Swaps at the interface of a nanobody against a helical patch on a DUF3820 family protein

How can one small protein grip a surface that is greasy at one end and acidic at the other? The target is a DUF3820 family protein from Flavobacteriaceae. The site is mostly helical: leucines and a valine offer an oily surface, while two aspartates nearby carry negative charge. A binder has to bury nonpolar side chains against the first and answer the charge of the second. The binder here is a nanobody, a single antibody domain of 115 residues, which reaches the site with its three binding loops, CDR1, CDR2 and CDR3.

Every structure and every outcome below is computed: the effects on binding come from how a structure prediction model scores the interface, not from an experiment. Whether any of these designs really binds is unknown.

Target sequence: MYNQHHKGKLLELAHYKMPFGKYKGRYLVDLPIAYLVWFRQKGYPPGKLGEHMQTMLDVKSDGLEPLIRKLQKEFPL
Starting nanobody: QVQLQESGGGLVQAGGSLRLSCAASGSNSRITKLTWYRQAPGKQREWVATMILSISFDYASSVEGRFTLSRDNAKNTVYLQMNSLKPEDTAVYYCNLEKRRTHYWGQGTQVTVSS

Folding the sequences together gives this model.
């Protein structure tokens, strides 16, 4: 069962936007998987961005996008 | 090929604690959705706890407050900390990793709680 603390961490991921590059301004869930794979191969950015990109690749690789999209819909910014 | 190894089971007196480990190895073995189940002799397999993306943790009502999931990303390992153990917790504990729609299972680790 989710609680509000755990929802807060998932919501941060769900609403995180790419701050630079080809897809600046897009939610991470909207990045192509190949773009995330490229960062995995070359090195993720430091900090929260890199952590979120790594998690989002896991999301896309394991079919968990519906969870992220449900959170965006239920808890819009 | 993903392989899972459970460990940390054993014999413990009621009220005691054990920490189970589920380590994943092999290509594409990164743990993203991992579930612990348990099966006592003569009973059906029972859901115990699920971790999703190291952010979402859910527990069966029979163990909530006593069992805690945690993760070590560097070791690609999930832990089930079991406190305040009861004889009713006696079972073989299995971890299950879900990747896309494929489920990988370990061989299980025996937990025995004596009264």
């Amino acid at each position: 069962m989710y609680n509000q603390h755990h929802k807060g961490k998932l919501l941060e991921l769900a609403h995180y936007k790419m701050p630079f590059g080809k897809y600046k301004g897009r939610y991470l869930v909207d990045l192509p998987i190949a773009y995330l794979v490229w960062f995995r191969q070359k090195g993720y950015p430091p900090g929260k961005l890199g952590e979120h990109m790594q998690t989002m690749l896991d999301v896309k690789s394991d079919g968990l996008e519906p969870l992220i999209r449900k959170l965006q819909k239920e808890f819009p910014l | 090929q993903v392989q899972l190894q459970e460990s940390g089971g054993g014999l413990v007196q009621a009220g005691g604690s054990l920490r189970l480990s589920c380590a994943a190895s092999g290509s594409n073995s990164r743990i993203t959705k991992l579930t612990w189940y348990r099966q006592a002799p003569g009973k059906q397999r029972e859901w115990v706890a699920t971790m999703i993306l190291s952010i979402s943790f859910d527990y069966a009502s029979s163990v909530e407050g006593r069992f805690t999931l945690s993760r070590d990303n560097a070791k690609n390992t999930v832990y089930l900390q079991m406190n305040s153990l009861k004889p009713e917790d006696t079972a073989v504990y299995y971890c299950n990793l879900e990747k896309r729609r494929t489920h990988y299972w370990g061989q299980g680790t025996q937990v025995t709680v004596s009264s």

Residues are numbered in sequence along each chain, not by an antibody scheme. In the starting model, binder R30 (CDR1) and K99 (CDR3) form salt bridges with target D58 and D62. Binder T32 (CDR1) hydrogen-bonds to D62, and R100 (CDR3) reaches the backbone of S61. In CDR2, binder L53 lies against target T55, V59 and L64, while I55 meets L10. Each round tests one or two swaps on the working design, which changes only when a round is predicted to improve it.

1. Does the T32N variant hold on to the target more tightly? Seemingly yes; the model ranks it better than the start, and N32 joins the working design. Position 32 is in CDR1, facing the target's two aspartates. Threonine already touches D58 and D62 and hydrogen-bonds to D62, and asparagine keeps all of that. Elsewhere, binder I52 now meets L67 and R100 gains a backbone-to-backbone hydrogen bond with D62, while binder D58 loses its contact with target M1. Asparagine's polar, uncharged amide probably suits an acidic neighborhood, though the contacts at position 32 itself look unchanged.

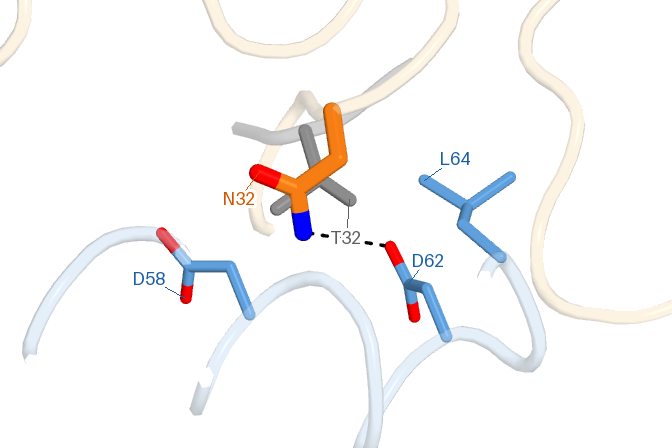
T32N, with the old side chain in gray, the new one in orange and target residues D58, D62 and L64 in blue. Dashes in these pictures mark polar contacts in a single prediction; the discussion ignores those that don't recur across predictions.

2. Say whether I55V hurts or helps the binder's predicted binding to the target. It hurts, and the working design keeps I55. This CDR2 side chain rests on target K9 and L10 in the working design. Valine still meets L10 but loses K9, and the backbone hydrogen bond between binder R100 and D62 disappears too. The likely reason is size: valine is shorter than isoleucine and covers less of the surface.

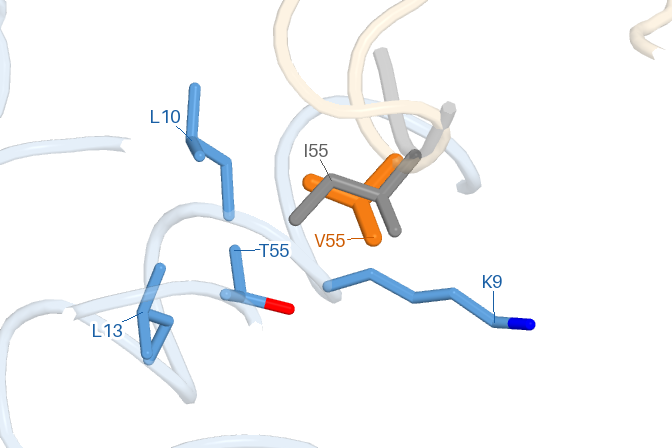
I55V, drawn with target residues K9, L10, L13 and T55.

3. Judge the I55T variant: does predicted binding to the target drop? Yes, it drops, so I55 stays. Threonine keeps the contact with target K9 but gives up the one with L10. Its hydroxyl group makes it more polar than isoleucine, which probably makes it a poorer partner for a leucine.

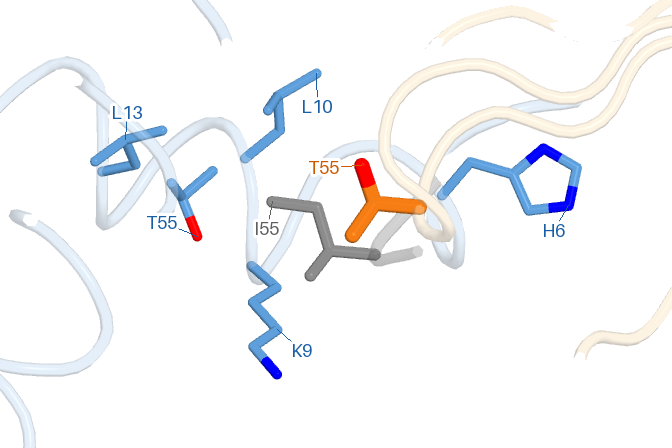
I55T, drawn with target residues H6, K9, L10, L13 and T55.

4. Is L53G likely to strengthen binding? No, it probably weakens it, and by a large margin; L53 is retained. In the working design this CDR2 leucine lies against target T55, V59 and L64. With glycine, the model no longer settles on a placement it trusts, so there are no new contacts to read. Glycine has no side chain to bury, which plausibly leaves the oily part of the site without its partner.

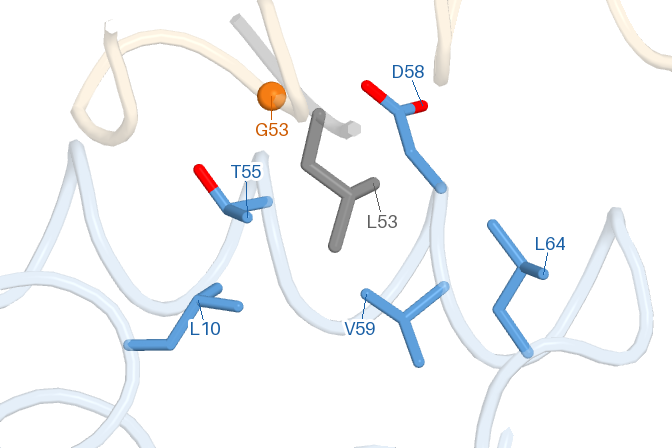
L53G, drawn with target residues L10, T55, D58, V59 and L64.

5. Might I55W, a much larger side chain at position 55, hurt the interaction with the target? Yes, it likely does, and the working design is unchanged. Tryptophan keeps target K9 and L10, adds H6, and its backbone gains a hydrogen bond to H6. Yet binder I52 loses L67 and binder S56 loses L10. The new contacts do not make up for the change in the prediction; perhaps so bulky a side chain disturbs its neighbors.

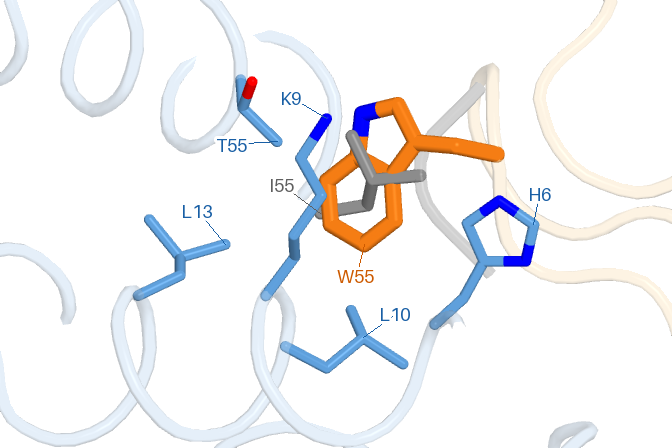
I55W, drawn with target residues H6, K9, L10, L13 and T55.

6. Would N32D tend to improve or spoil binding to the target? It tends to spoil it, and the predicted loss is large, so N32 stays. Asparagine touches target D58 and D62 and hydrogen-bonds to D62. Aspartate is almost the same size but negatively charged, and the model finds no placement it is confident in. Like charges repel, so a third acid beside two others is the likely trouble.

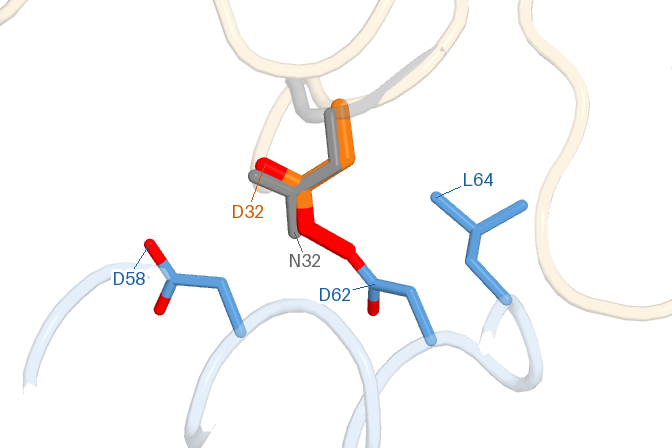
N32D, drawn with target residues D58, D62 and L64.

7. Does the L53F variant hold on to the target more tightly? Seemingly not; its predicted grip loosens badly, and L53 remains. Leucine's contacts with target T55, V59 and L64 cannot be compared with new ones, because the model gives no trustworthy pose. Phenylalanine is just as greasy, so lost oiliness is not the explanation. Its larger, flat ring may simply not fit where leucine does.

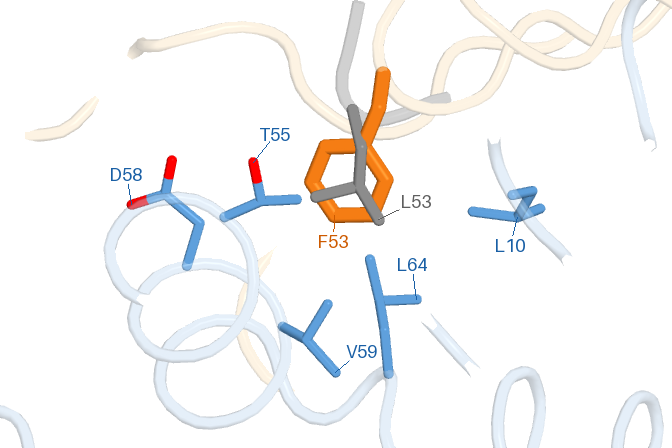
L53F, drawn with target residues L10, T55, D58, V59 and L64.

8. Say whether N32S hurts or helps the binder's predicted binding to the target. It hurts, though less severely than aspartate did at this position, and N32 is kept. Serine still hydrogen-bonds to target D62 and touches it, but no longer reaches D58. Nearby, binder R30 loses its packing against D58, and K99 loses its packing against D62. Serine is polar but smaller than asparagine, which probably explains the lost reach.

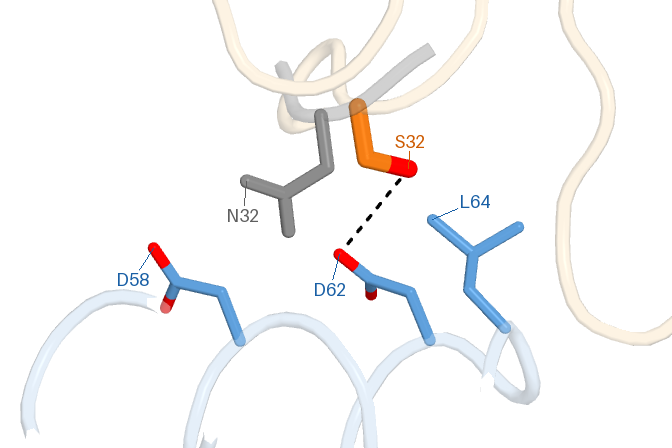
N32S, drawn with target residues D58, D62 and L64.

9. Judge the F57L variant: does predicted binding to the target drop? Yes, it drops, and F57 stays. This residue sits at the edge of CDR2, where phenylalanine only grazes target H6. With leucine, the binder's backbone at this position gains a hydrogen bond to H6, which would seem a benefit. The contacts therefore don't explain the worse result.

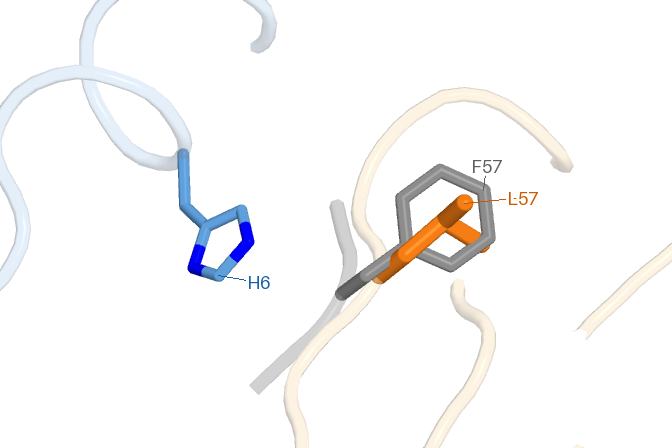
F57L, drawn with target residue H6.

10. Are K99R and R100P, made together in CDR3, likely to strengthen binding? No, they probably weaken it, and neither is carried forward. K99 had a salt bridge with target D62; R99 keeps its positive charge but scarcely meets that residue. R100 had bonded to the backbone of S61 and, backbone to backbone, to D62; P100 keeps only packing against D62. Binder R30 meanwhile shifts its salt bridge from D58 to D62, leaving D58 unanswered. Proline cannot offer the charged side chain that arginine had, a plausible part of the loss, but the round cannot divide the blame between the two swaps.

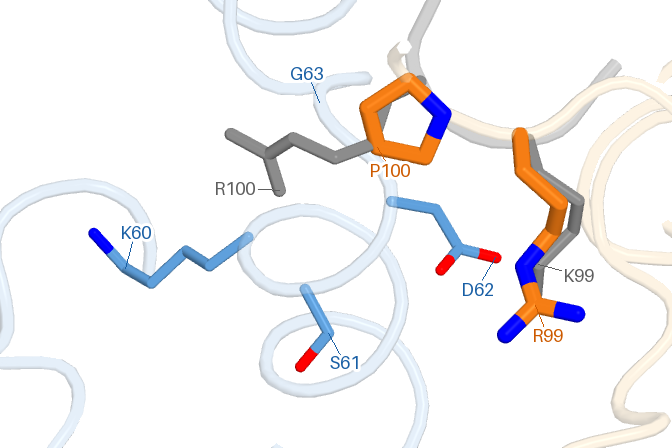
K99R and R100P, drawn with target residues K60, S61, D62 and G63.

11. Is I52F likely to hurt the interaction with the target? Yes, it likely hurts it, so I52 is retained. This CDR2 side chain rests on target L67, and phenylalanine does the same. The differences are next door: binder K33 gains contact with L64, while binder L53 loses it. Perhaps the larger ring crowds L53, trading a greasy contact for one with a charged lysine.

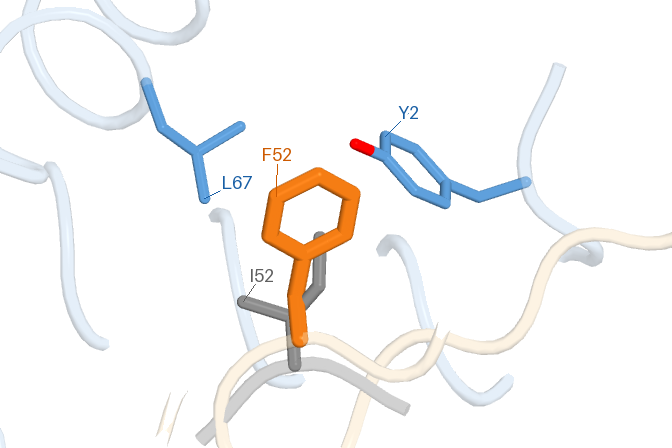
I52F, drawn with target residues Y2 and L67.

12. Would R30I and K99G, made together, tend to improve or spoil binding to the target? They tend to spoil it, with a large predicted loss, and the working design is unchanged. R30 in CDR1 pairs with target D58, and K99 in CDR3 pairs with D62. The double swap removes both positive charges, and the model has no confidence in where either new residue lies. Leaving two aspartates without their salt bridges is the likely cost, though this round cannot say which matters more.

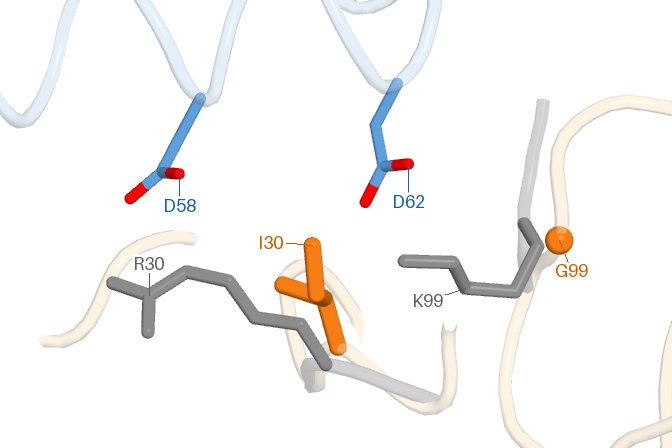
R30I and K99G, laid onto the earlier design's pose and drawn with target residues D58 and D62.

13. Does the variant carrying both N32G and S56T hold on to the target more tightly? Seemingly not; its predicted grip loosens, and N32 and S56 stay. G32 loses the hydrogen bond to target D62 and hardly meets D62 or L64. T56, in CDR2, only skims L10, where S56 had packed. Binder R30 also loses its packing on D58, L53 its contact with V59, and R100 its backbone bond to D62, while K33 gains L64. Glycine has no side chain to offer the aspartates, a probable contributor, but S56T was never tested alone.

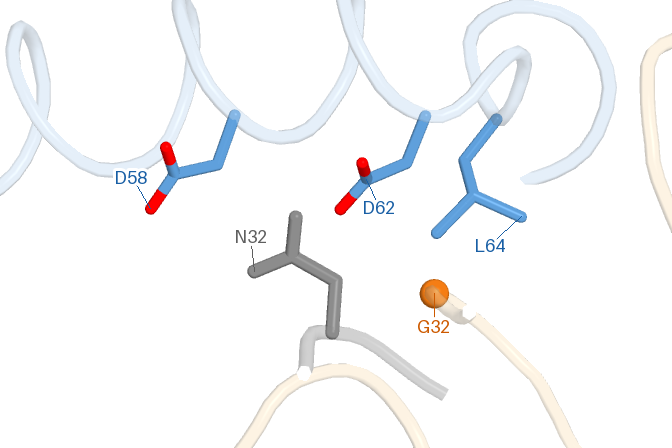
N32G, from the round that also carries S56T, drawn with target residues D58, D62 and L64.

14. Say whether L53I and F57M, made together, hurt or help the binder's predicted binding to the target. They hurt it greatly, and L53 and F57 are kept. L53 had covered target T55, V59 and L64, while F57 only grazed H6. The model places neither new residue with confidence. Isoleucine is as greasy as leucine but branches differently, so shape may matter at position 53; the pairing with F57M leaves that unproven.

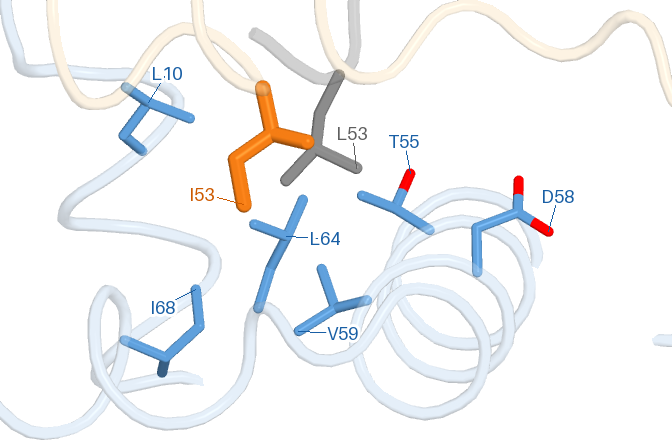
L53I, from the round that also carries F57M, drawn with target residues L10, T55, D58, V59, L64 and I68.

15. Judge the variant with K33L and I55L together: does predicted binding to the target drop? No, it climbs, and both swaps enter the working design. L55 keeps target K9 and L10 and adds L13. Position 33, in CDR1, barely meets L64 either before or after. Binder K99 loses its packing against D62. Leucine is as oily as isoleucine, and the extra contact with another leucine is a plausible gain. Still, the two swaps arrived together, so their shares are unknown.

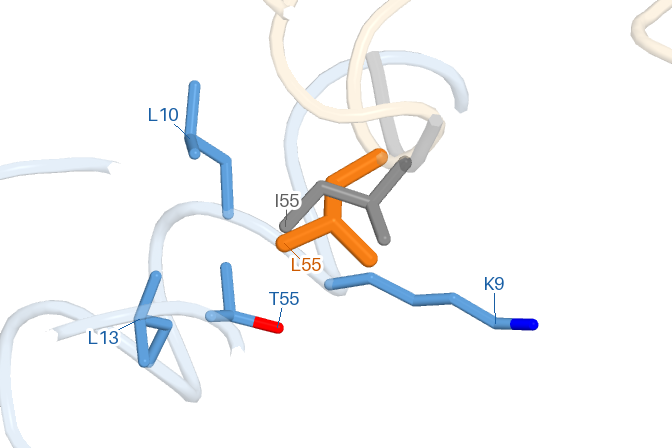
I55L, from the round that also carries K33L, drawn with target residues K9, L10, L13 and T55.

16. Is R30L likely to strengthen binding? No, it probably weakens it, and R30 stays. Arginine packs against target D58 and forms a salt bridge with it; leucine only brushes D58 and D62. An uncharged, greasy side chain cannot pair with an acid, which is the likely reason.

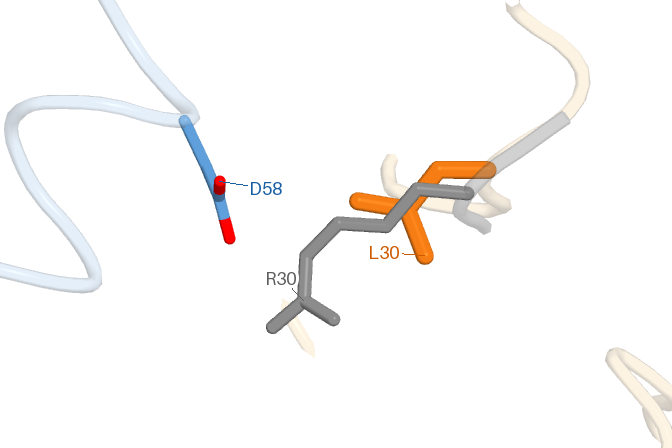
R30L, drawn with target residue D58.

17. L53G returns, now on a working design with L33 and L55: is it likely to hurt the interaction with the target this time? Yes, and again by a large margin, so L53 remains. Leucine still covers target T55, V59 and L64 before the swap, and glycine again leaves the model without a confident pose. The missing side chain is still the likely cause, and the new leucines nearby do not appear to compensate.

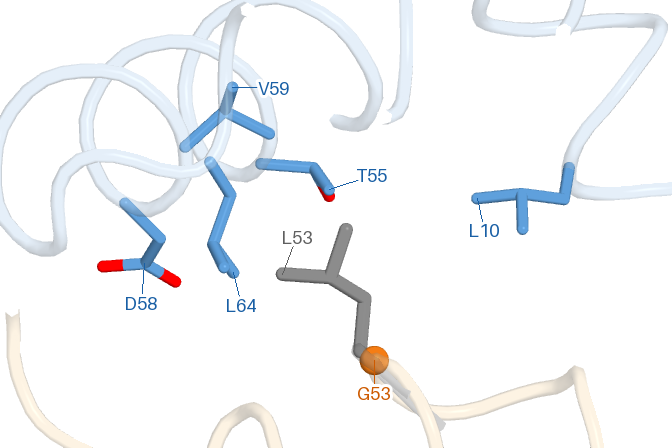
L53G, laid onto the earlier design's pose and drawn with target residues L10, T55, D58, V59 and L64.

18. Would S54G tend to improve or spoil binding to the target? It tends to improve it, in the model's ranking, and G54 joins the working design. Position 54 is in CDR2, between L53 and L55, but neither serine nor glycine keeps a steady contact with the target. The contacts therefore don't explain the gain.

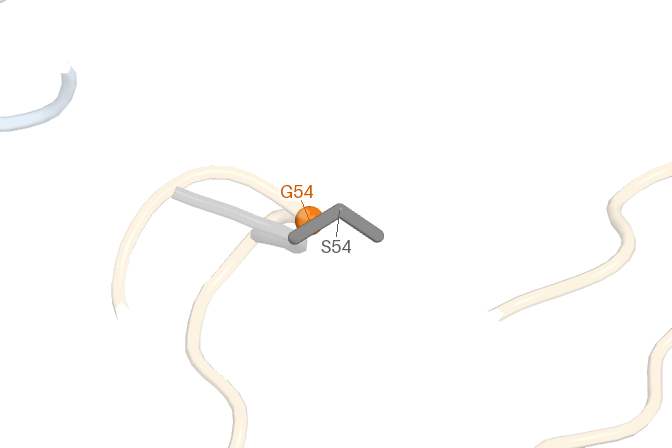
S54G, with no target residue close enough to be drawn.

The working design after this round is the best of all. It differs from the start by T32N, K33L, S54G and I55L, and is predicted to bind far better, with moderate confidence in its modelled interface.

Final nanobody: QVQLQESGGGLVQAGGSLRLSCAASGSNSRINLLTWYRQAPGKQREWVATMILGLSFDYASSVEGRFTLSRDNAKNTVYLQMNSLKPEDTAVYYCNLEKRRTHYWGQGTQVTVSS

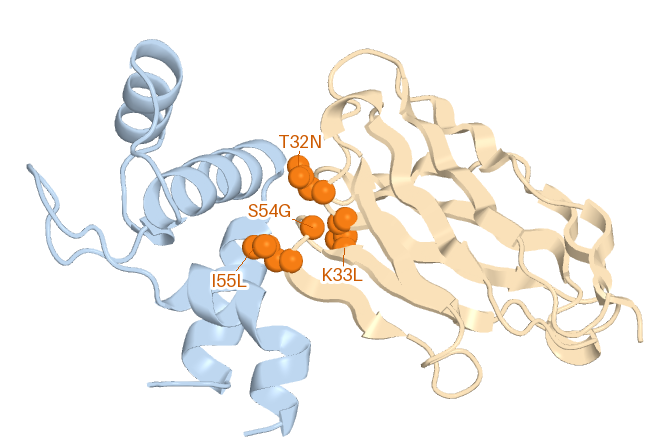
The whole final complex, with the target in pale blue, the binder in pale orange and the side chains that differ from the start as orange spheres.

What does this target want from a binder? The predictions favor a greasy CDR2 set beside a polar, positively charged pair of loops. Position 53 is the most demanding: leucine covers target T55, V59 and L64, and glycine, phenylalanine and isoleucine all did far worse, though isoleucine came with a second swap. Position 55 wants a mid-sized, oily side chain over K9 and L10. Valine, threonine and tryptophan fell short of isoleucine, and leucine did better in company with K33L. At position 52, isoleucine against L67 was preferred to phenylalanine.

Toward the target's D58 and D62, the predictions favor positive charge or neutral polarity. R30 should stay, since leucine there was worse. K99 and R100 appear worth keeping, but they were changed only in pairs, so their separate worth is uncertain. At position 32, asparagine ranked above threonine and serine, and also above glycine, which was tested only beside S56T. The clearest thing to avoid there is a negative charge. Finally, S54G is a reminder that a swap can improve a prediction without touching the target, and that contacts alone do not tell the whole story.